The target is a DUF3572 domain-containing protein from Hyphomicrobiales.

Target sequence: MKDITRPTSRTAGATKSTPDAETLAVSALSFIASDPVLMPRFLAMSGIEASDIRRAAAEPGFLAGVLNFLLAHEPSLMAFCEATGSDPAQVGRAAQMLPGGDGSFDRST

Starting nanobody binder, numbered sequentially rather than by an antibody scheme: EVQLVESGGGLVQTGDSLRLSCAASGSKEELLFSAWFRQAPGKQRELVARVMLDGKIGYADFAKVRFTISRDTAKQTVYLQMSSLRPEDTAVYYCAVLEGIDFYWGQGTQVTVSS

The two are predicted to dock like this:
Amino acid sequence: MKDITRPTSRTAGATKSTPDAETLAVSALSFIASDPVLMPRFLAMSGIEASDIRRAAAEPGFLAGVLNFLLAHEPSLMAFCEATGSDPAQVGRAAQMLPGGDGSFDRST
Amino acid sequence: EVQLVESGGGLVQTGDSLRLSCAASGSKEELLFSAWFRQAPGKQRELVARVMLDGKIGYADFAKVRFTISRDTAKQTVYLQMSSLRPEDTAVYYCAVLEGIDFYWGQGTQVTVSS
């Protein structure tokens, strides 16, 4: 009676060049980390000590947290979107596609 | 402090392959991620591919089929294998790494694909 198989199907995108949510989140992390003001603020708001960043980056939800940091501060979000050609709705969608729980990474490794 | 040296760029023809290398020196700790970006004239810099500390790899959509990122952690070197190159791949390709909380860019290497 239970769903015996739940295929991990890739959703076909309708847009021609939309980056996936993980790719956008790494782009956001690069933007934050290259900014001497944003990186300390991200760590403080996320509760991450600088010495723990490697462990934190391995945890589920880290990448969504990166995007949520930008989403929580409109000037930083707008600066990121201008620098990368992204739009704020795209960032918001990506954060929702990257839940803090399991199952959002779905690439086999 | 980390220094990044890109190499492998050049002038090639449509359909050719190139392998870019980025050697990191002066690193005092493991890199959280390594990535390739590119910037064509008049365009914004865009992520091409990245590899995380745990080895997870990701690509921009335009790169998924034709490009492969790989890493040699013993040499602290990241590679970008580019196949089936097209004129629209013409750009300066930049290596970037995050070491702890410190972000570094390479100087860039020019890739030019002629028709």
């Amino acid at each position: 009676m239970k769903d015996i198989t739940r295929p991990t199907s890739r959703t076909a995108g309708a847009t021609k060049s939309t980056p996936d949510a993980e790719t956008l989140a790494v782009s956001a992390l690069s933007f934050i980390a290259s900014d001497p003001v944003l990186m300390p603020r991200f760590l403080a708001m996320s509760g991450i000590e600088a010495s723990d960043i490697r462990r934190a980056a391995a945890e589920p939800g880290f990448l969504a947290g990166v995007l949520n940091f930008l989403l929580a501060h409109e000037p930083s979000l707008m600066a990121f979107c201008e620098a990368t050609g992204s739009d704020p709705a795209q960032v918001g969608r990506a954060a929702q596609m990257l839940p803090g729980g399991d199952g959002s990474f779905d690439r086999s490794t | 402090e980390v220094q990044l040296v890109e190499s492998g760029g050049g002038l090639v023809q449509t359909g050719d392959s190139l392998r870019l290398s980025c050697a990191a020196s002066g690193s005092k700790e493991e890199l959280l991620f390594s990535a390739w970006f590119r910037q064509a004239p008049g365009k914004q810099r865009e992520l091409v591919a990245r590899v995380m500390l745990d080895g997870k790899i990701g690509y921009a959509d335009f790169a998924k089929v034709r490009f492969t990122i790989s890493r040699d952690t013993a040499k602290q070197t990241v590679y970008l294998q580019m196949s089936s190159l097209r004129p629209e791949d013409t750009a300066v390709y930049y290596c970037a790494v995050l070491e702890g909380i410190d972000f570094y860019w390479g100087q860039g290497t020019q890739v030019t694909v002629s028709s």

Every structure and binding change described here is a computational prediction, not an experimental observation.

What impact do L53Q and G100F together have on this binder's binding strength?

Prediction: Binding strength decreases sharply, so the starting design remains the current lead. L53 in CDR2 rests against the target's R54, while G100 in CDR3 grazes the target's I53. The variant cannot be placed reliably on the target. Lost packing or added bulk could be responsible, but this trial cannot separate them.

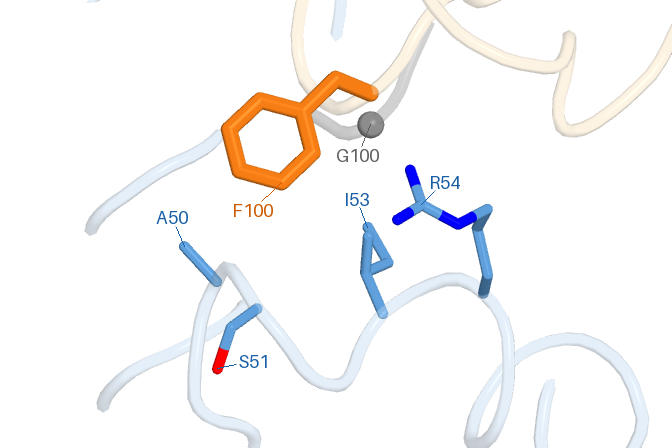
G100F near target residues A50, S51, I53 and R54, with the old side chain gray, the new one orange and the target's residues blue. Throughout, dashed lines are the polar contacts of just the one model drawn; the description keeps to bonds found in a majority of the models.

Does the F103L variant gain or lose affinity compared with the current lead?

Prediction: It gains affinity, and F103L is carried forward. In CDR3, phenylalanine lies against S30, A33 and S34 on a target helix, and leucine keeps the first two contacts. A smaller, nonaromatic side chain may settle more easily against these small residues.

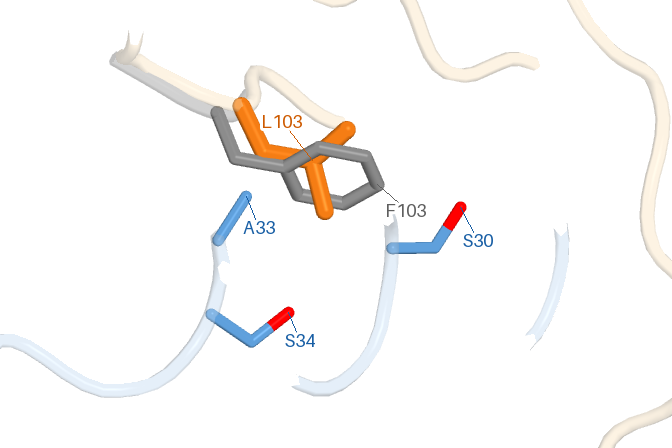
F103L beside the target's S30, A33 and S34.

Say we engineer I101L into the binder. Gain, loss, or no real change in binding?

Prediction: A large loss. I101 in CDR3 nestles among the target's M39, L43, A50 and I53, whereas leucine leaves the binding arrangement uncertain. Since the two are isomers, this hydrophobic patch probably selects for shape.

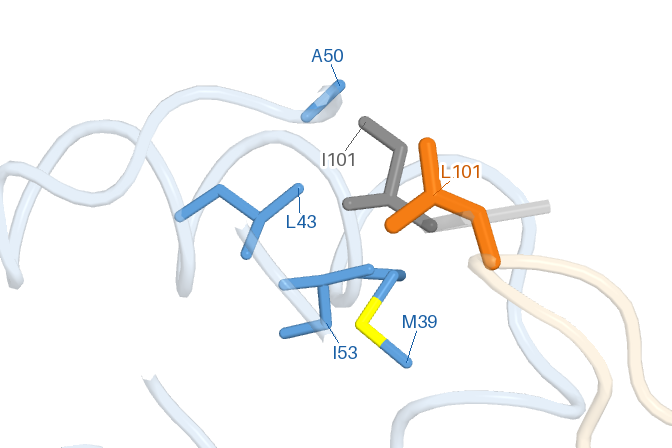
I101L among the target's M39, L43, A50 and I53.

True or false: L32F would cost the binder some of its binding.

Prediction: True, much of it is lost. L32 in CDR1 contacts the target's I53, R54 and A57. With phenylalanine, no dependable complex emerges, perhaps because the rigid ring needs more room.

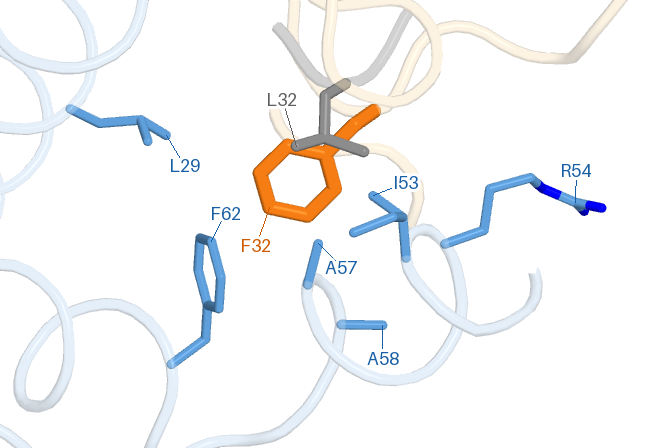
L32F with the target's L29, I53, R54, A57, A58 and F62.

Imagine a binder that differs from the current lead only by L103T. How would its affinity compare?

Prediction: Much lower affinity. Leucine covers the target's S30 and A33, while the threonine variant has no well-defined placement. A short, polar side chain that branches near the backbone may cover this helix poorly.

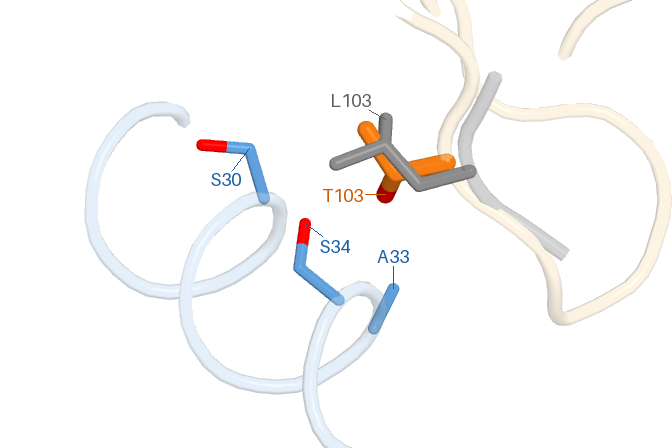
L103T beside the target's S30, A33 and S34.

Can anyone say whether Y59M is expected to keep, gain or lose binding?

Prediction: Likely to lose binding. Tyrosine and methionine at this CDR2 position both only brush the target's T23, and the binder's L103 even gains contact with the target's S34. These contacts do not explain the loss.

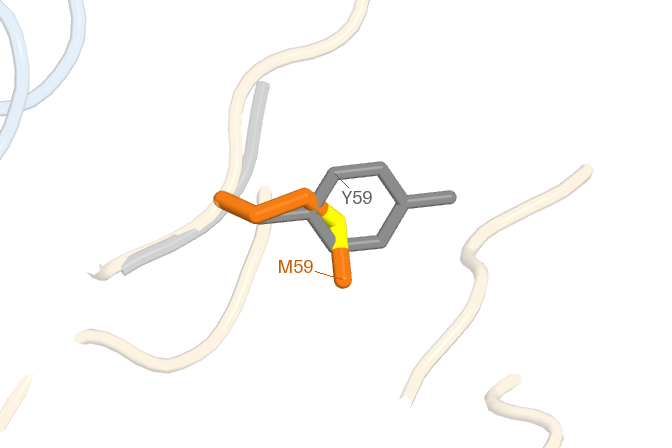
Y59M, with no target residue close enough to draw.

What does E29F do to binding strength?

Prediction: Binding strength decreases greatly. E29 in CDR1 forms a salt bridge with the target's R54. Phenylalanine has no charge to offer, which may be why the variant finds no convincing fit.

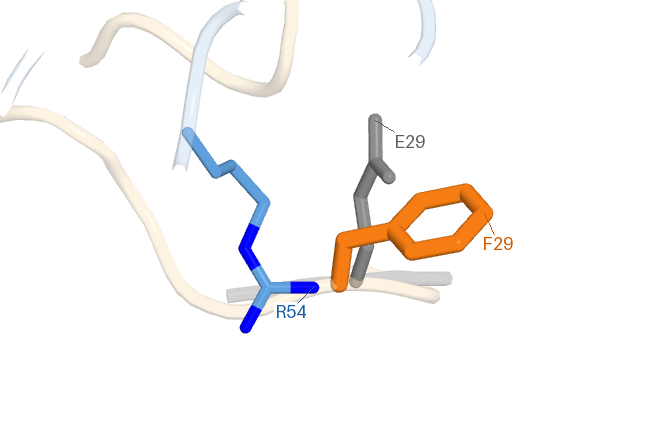
E29F beside the target's R54.

Compared with the current lead, does L98D gain or lose affinity?

Prediction: It loses a great deal of affinity. L98 in CDR3 leans on the target's L29, and with aspartate the binder's position becomes uncertain. Burying a charge against leucine is probably costly.

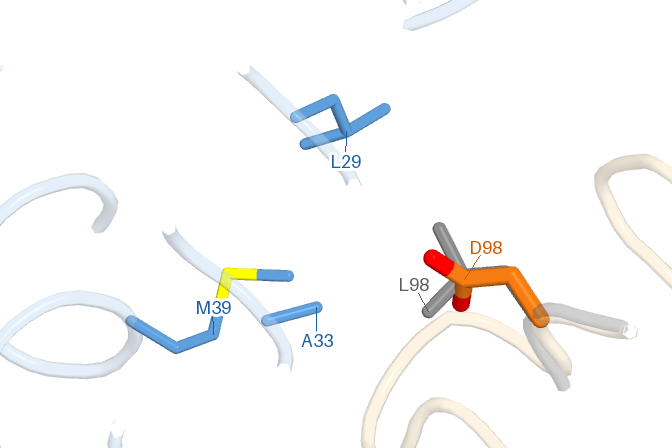
L98D, overlaid on the earlier design's pose, with the target's L29, A33 and M39.

Say we make L98P instead. Gain, loss, or no real change?

Prediction: A large loss, again without a reliable complex. Proline adds no charge, but it may fall short of the target's L29, which leucine reaches, or distort the base of CDR3.

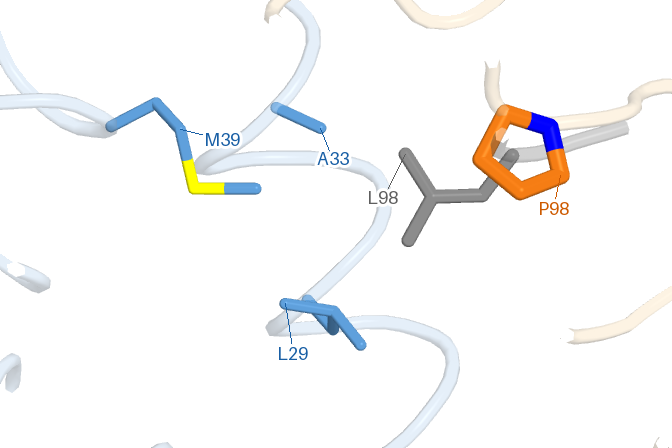
L98P, overlaid on the earlier design's pose, with the target's L29, A33 and M39.

True or false: D102K would cost the binder some binding.

Prediction: False; it gains binding, and D102K joins the current lead. Neither aspartate nor lysine at this CDR3 position keeps a lasting contact with the target, so contacts cannot explain the gain. The charge reversal might act through loop shape or longer-range electrostatics.

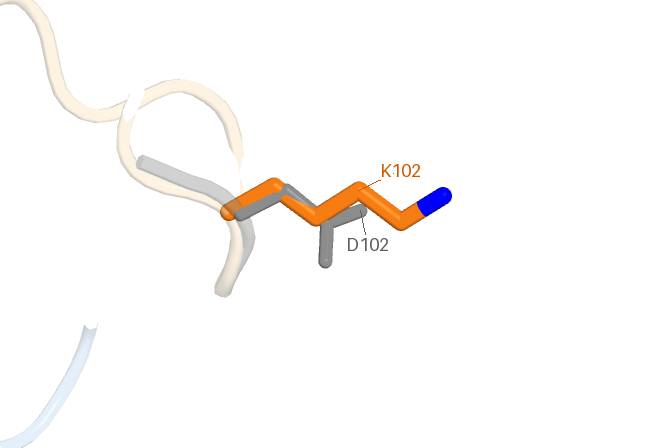
D102K, with no target residue close enough to draw.

Imagine the current lead with both L98T and I101L. How would its affinity compare?

Prediction: Far lower affinity. The binder's L98 meets the target's L29, and its I101 meets the target's M39, L43, A50 and I53; the variant's contacts cannot be assigned with confidence. I101L alone was already damaging in an earlier lead, so the effect of L98T remains unknown.

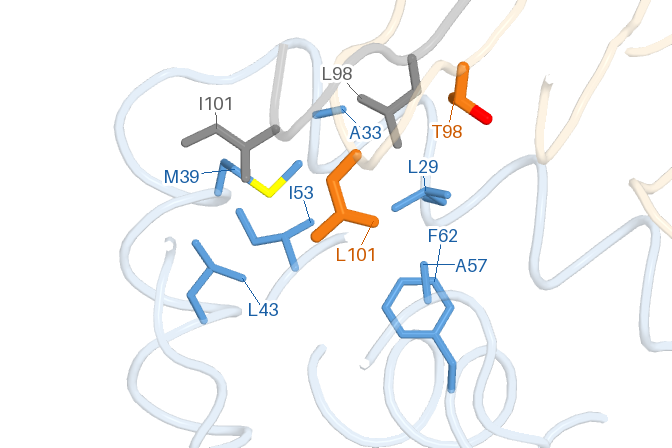
I101L and L98T with the target's L29, A33, M39, L43, I53, A57 and F62.

Would you expect L103M to keep, gain or lose binding?

Prediction: Likely to gain binding, and L103M is carried forward. Methionine retains the contacts with the target's S30 and A33 and adds S34, which also gains a hydrogen bond with the binder's W105. Phenylalanine reached S34 too, so the advantage may lie in how a flexible chain follows the helix.

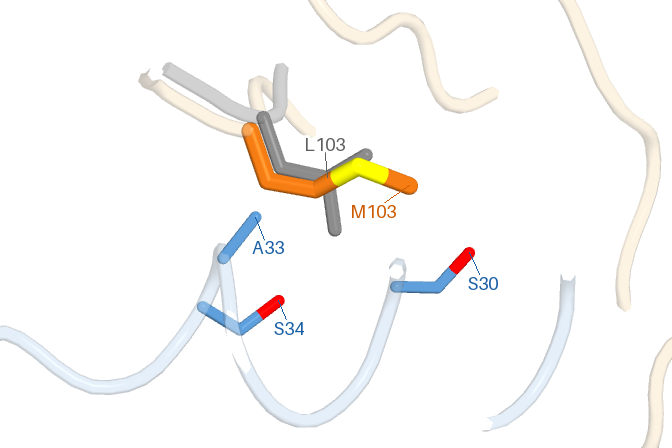
L103M beside the target's S30, A33 and S34.

What is the combined impact of F33L and K56R on binding strength?

Prediction: Binding strength increases, and both edits enter the current lead. In CDR1, F33 touches the target's V26, L29 and S30, whereas leucine keeps only V26. In CDR2, arginine preserves lysine's salt bridge with the target's E22, while the binder's M52 loses contact with the target's V26. These contacts do not account for the gain, and neither edit can be credited alone.

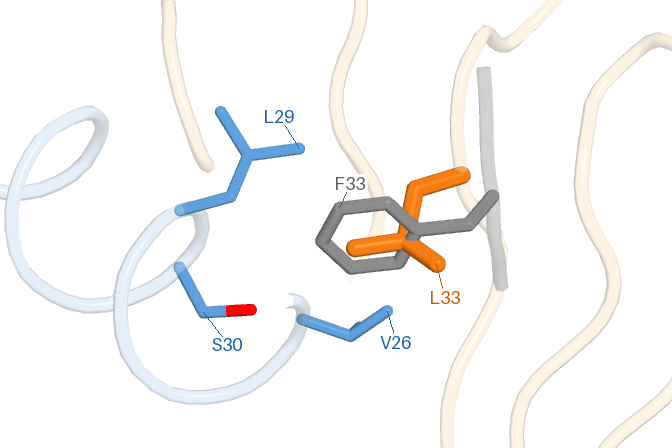
F33L beside the target's V26, L29 and S30.

Does the G100E variant gain or lose affinity?

Prediction: Neither; affinity is roughly conserved, and the current lead keeps glycine. Both residues only skim the target's I53, suggesting that glutamate fits without adding a useful interaction.

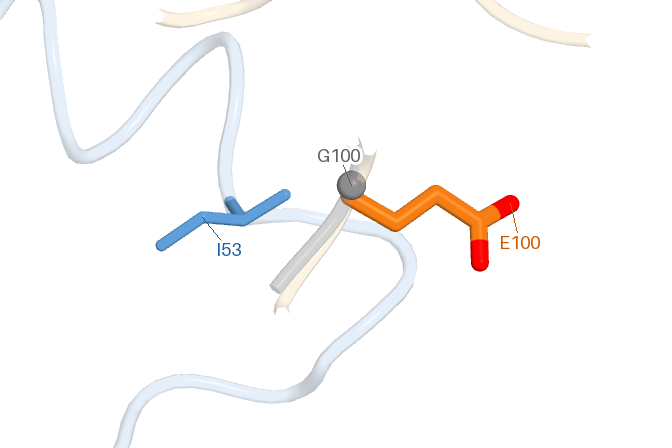
G100E near the target's I53.

Say we introduce M103T. Gain, loss, or no real change?

Prediction: A large loss. M103 lies along the target's S30, A33 and S34, with a hydrogen bond between its backbone and that of A33. Threonine again yields no trustworthy arrangement, consistent with a need for a longer nonpolar side chain.

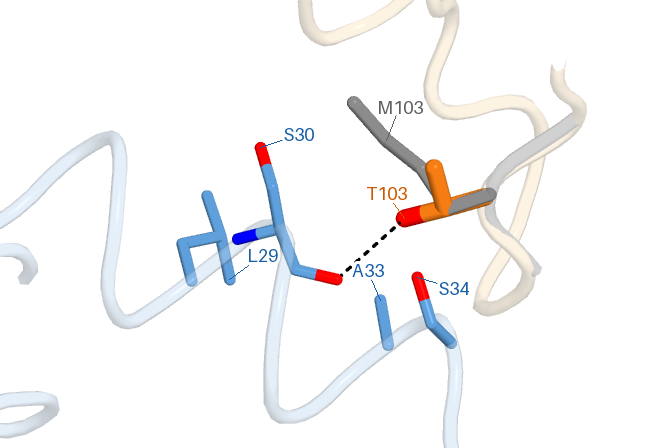
M103T with the target's L29, S30, A33 and S34.

True or false: R56H would cost the binder some binding.

Prediction: False; binding is about the same, and the current lead keeps arginine. The salt bridge with the target's E22 becomes a hydrogen bond, so a polar partner may suffice here.

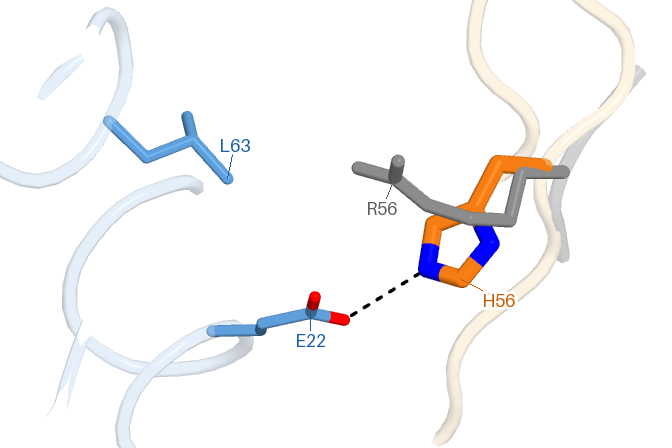
R56H near the target's E22 and L63.

Imagine changing the current lead only by E30I and M103T. How would affinity compare?

Prediction: Much lower affinity. In CDR1, E30 hardly reaches the target's R54, while I30 makes a backbone hydrogen bond to it. T103 keeps methionine's packing against the target's A33 and S34 and its backbone bond with A33, but trades packing against S30 for a hydrogen bond to that residue's backbone. The binder's K64 also loses its salt bridge with the target's D20. M103T alone causes a large predicted loss, and E30I does not rescue it.

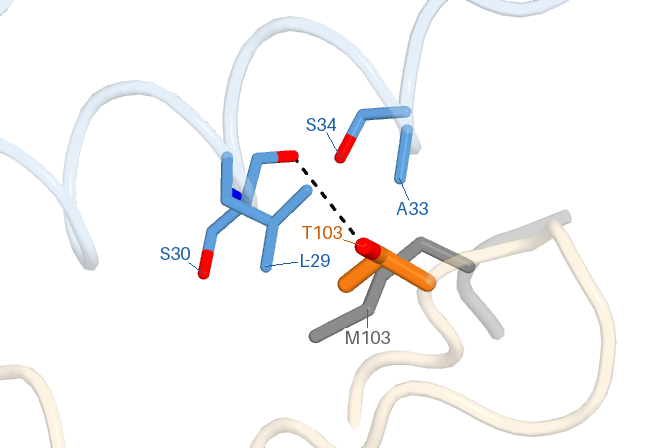
M103T in the double variant, with the target's L29, S30, A33 and S34.

Could someone tell me whether R56F should keep, gain or lose binding?

Prediction: Likely to lose binding. Arginine pairs with the target's E22, but phenylalanine makes no persistent contact, and the bridge from the binder's K64 to the target's D20 disappears too. Since histidine is tolerated, the missing polar group is a likelier cause than the presence of a ring.

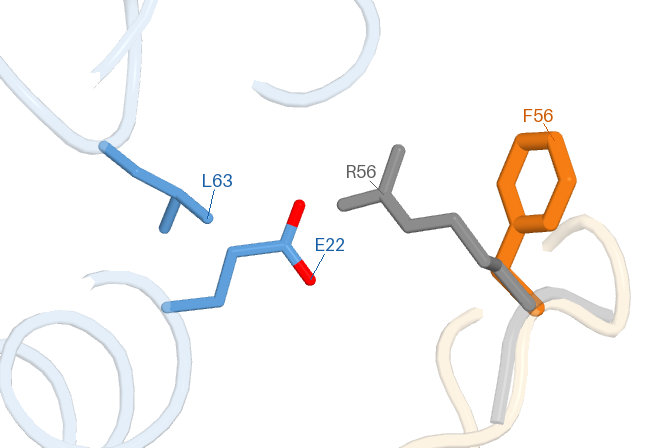
R56F near the target's E22 and L63.

How does Y59K affect binding strength?

Prediction: Binding strength decreases. In the current lead, Y59 makes a backbone hydrogen bond to the target's T23, whereas lysine only grazes the target's D20 and T23. Methionine also fared worse, so tyrosine may support this part of CDR2 better than flexible chains do.

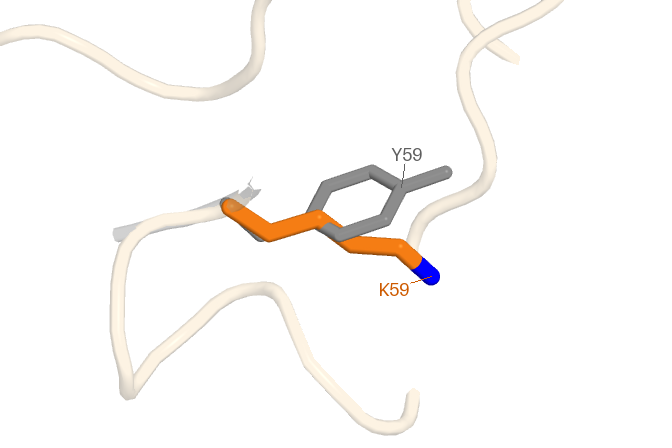
Y59K, with no target residue close enough to draw.

The best design overall carries F33L, K56R, D102K and F103M, the last reached by way of leucine. It is predicted to bind far better than the starting design, and its interface is modelled with confidence.

Final sequence: EVQLVESGGGLVQTGDSLRLSCAASGSKEELLLSAWFRQAPGKQRELVARVMLDGRIGYADFAKVRFTISRDTAKQTVYLQMSSLRPEDTAVYYCAVLEGIKMYWGQGTQVTVSS

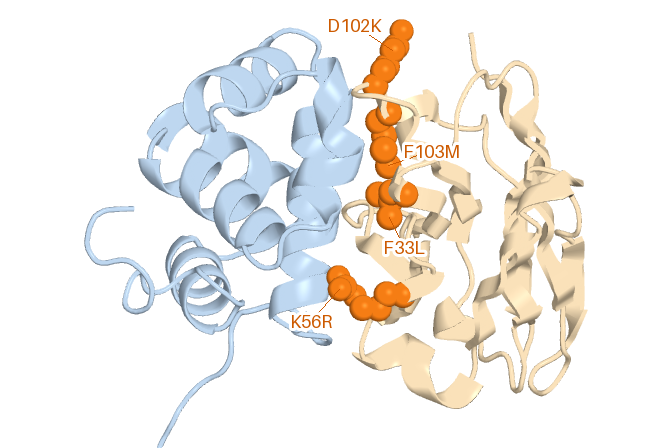
The whole final complex, with the target pale blue, the binder pale orange and the side chains that differ from the start as orange spheres.

So what does this target want from a binder? The predictions favor closely fitted nonpolar side chains against its helices: I101 in the patch formed by the target's M39, L43, A50 and I53, L98 against the target's L29, and L32 against its A57. At binder position 103, along the target's S30, A33 and S34, they prefer methionine to leucine, and leucine to phenylalanine.

Around that core, they favor glutamate at binder position 29 for the target's R54, a cation or hydrogen-bonding side chain at 56 for the target's E22, and tyrosine at 59. They also favor lysine over aspartate at 102, and L33 with R56 as a pair, for reasons the contacts leave open.

On the binder, the predictions argue against leucine at 101, aspartate or proline at 98, threonine at 103, methionine or lysine at 59, and phenylalanine at 29, 32 or 56.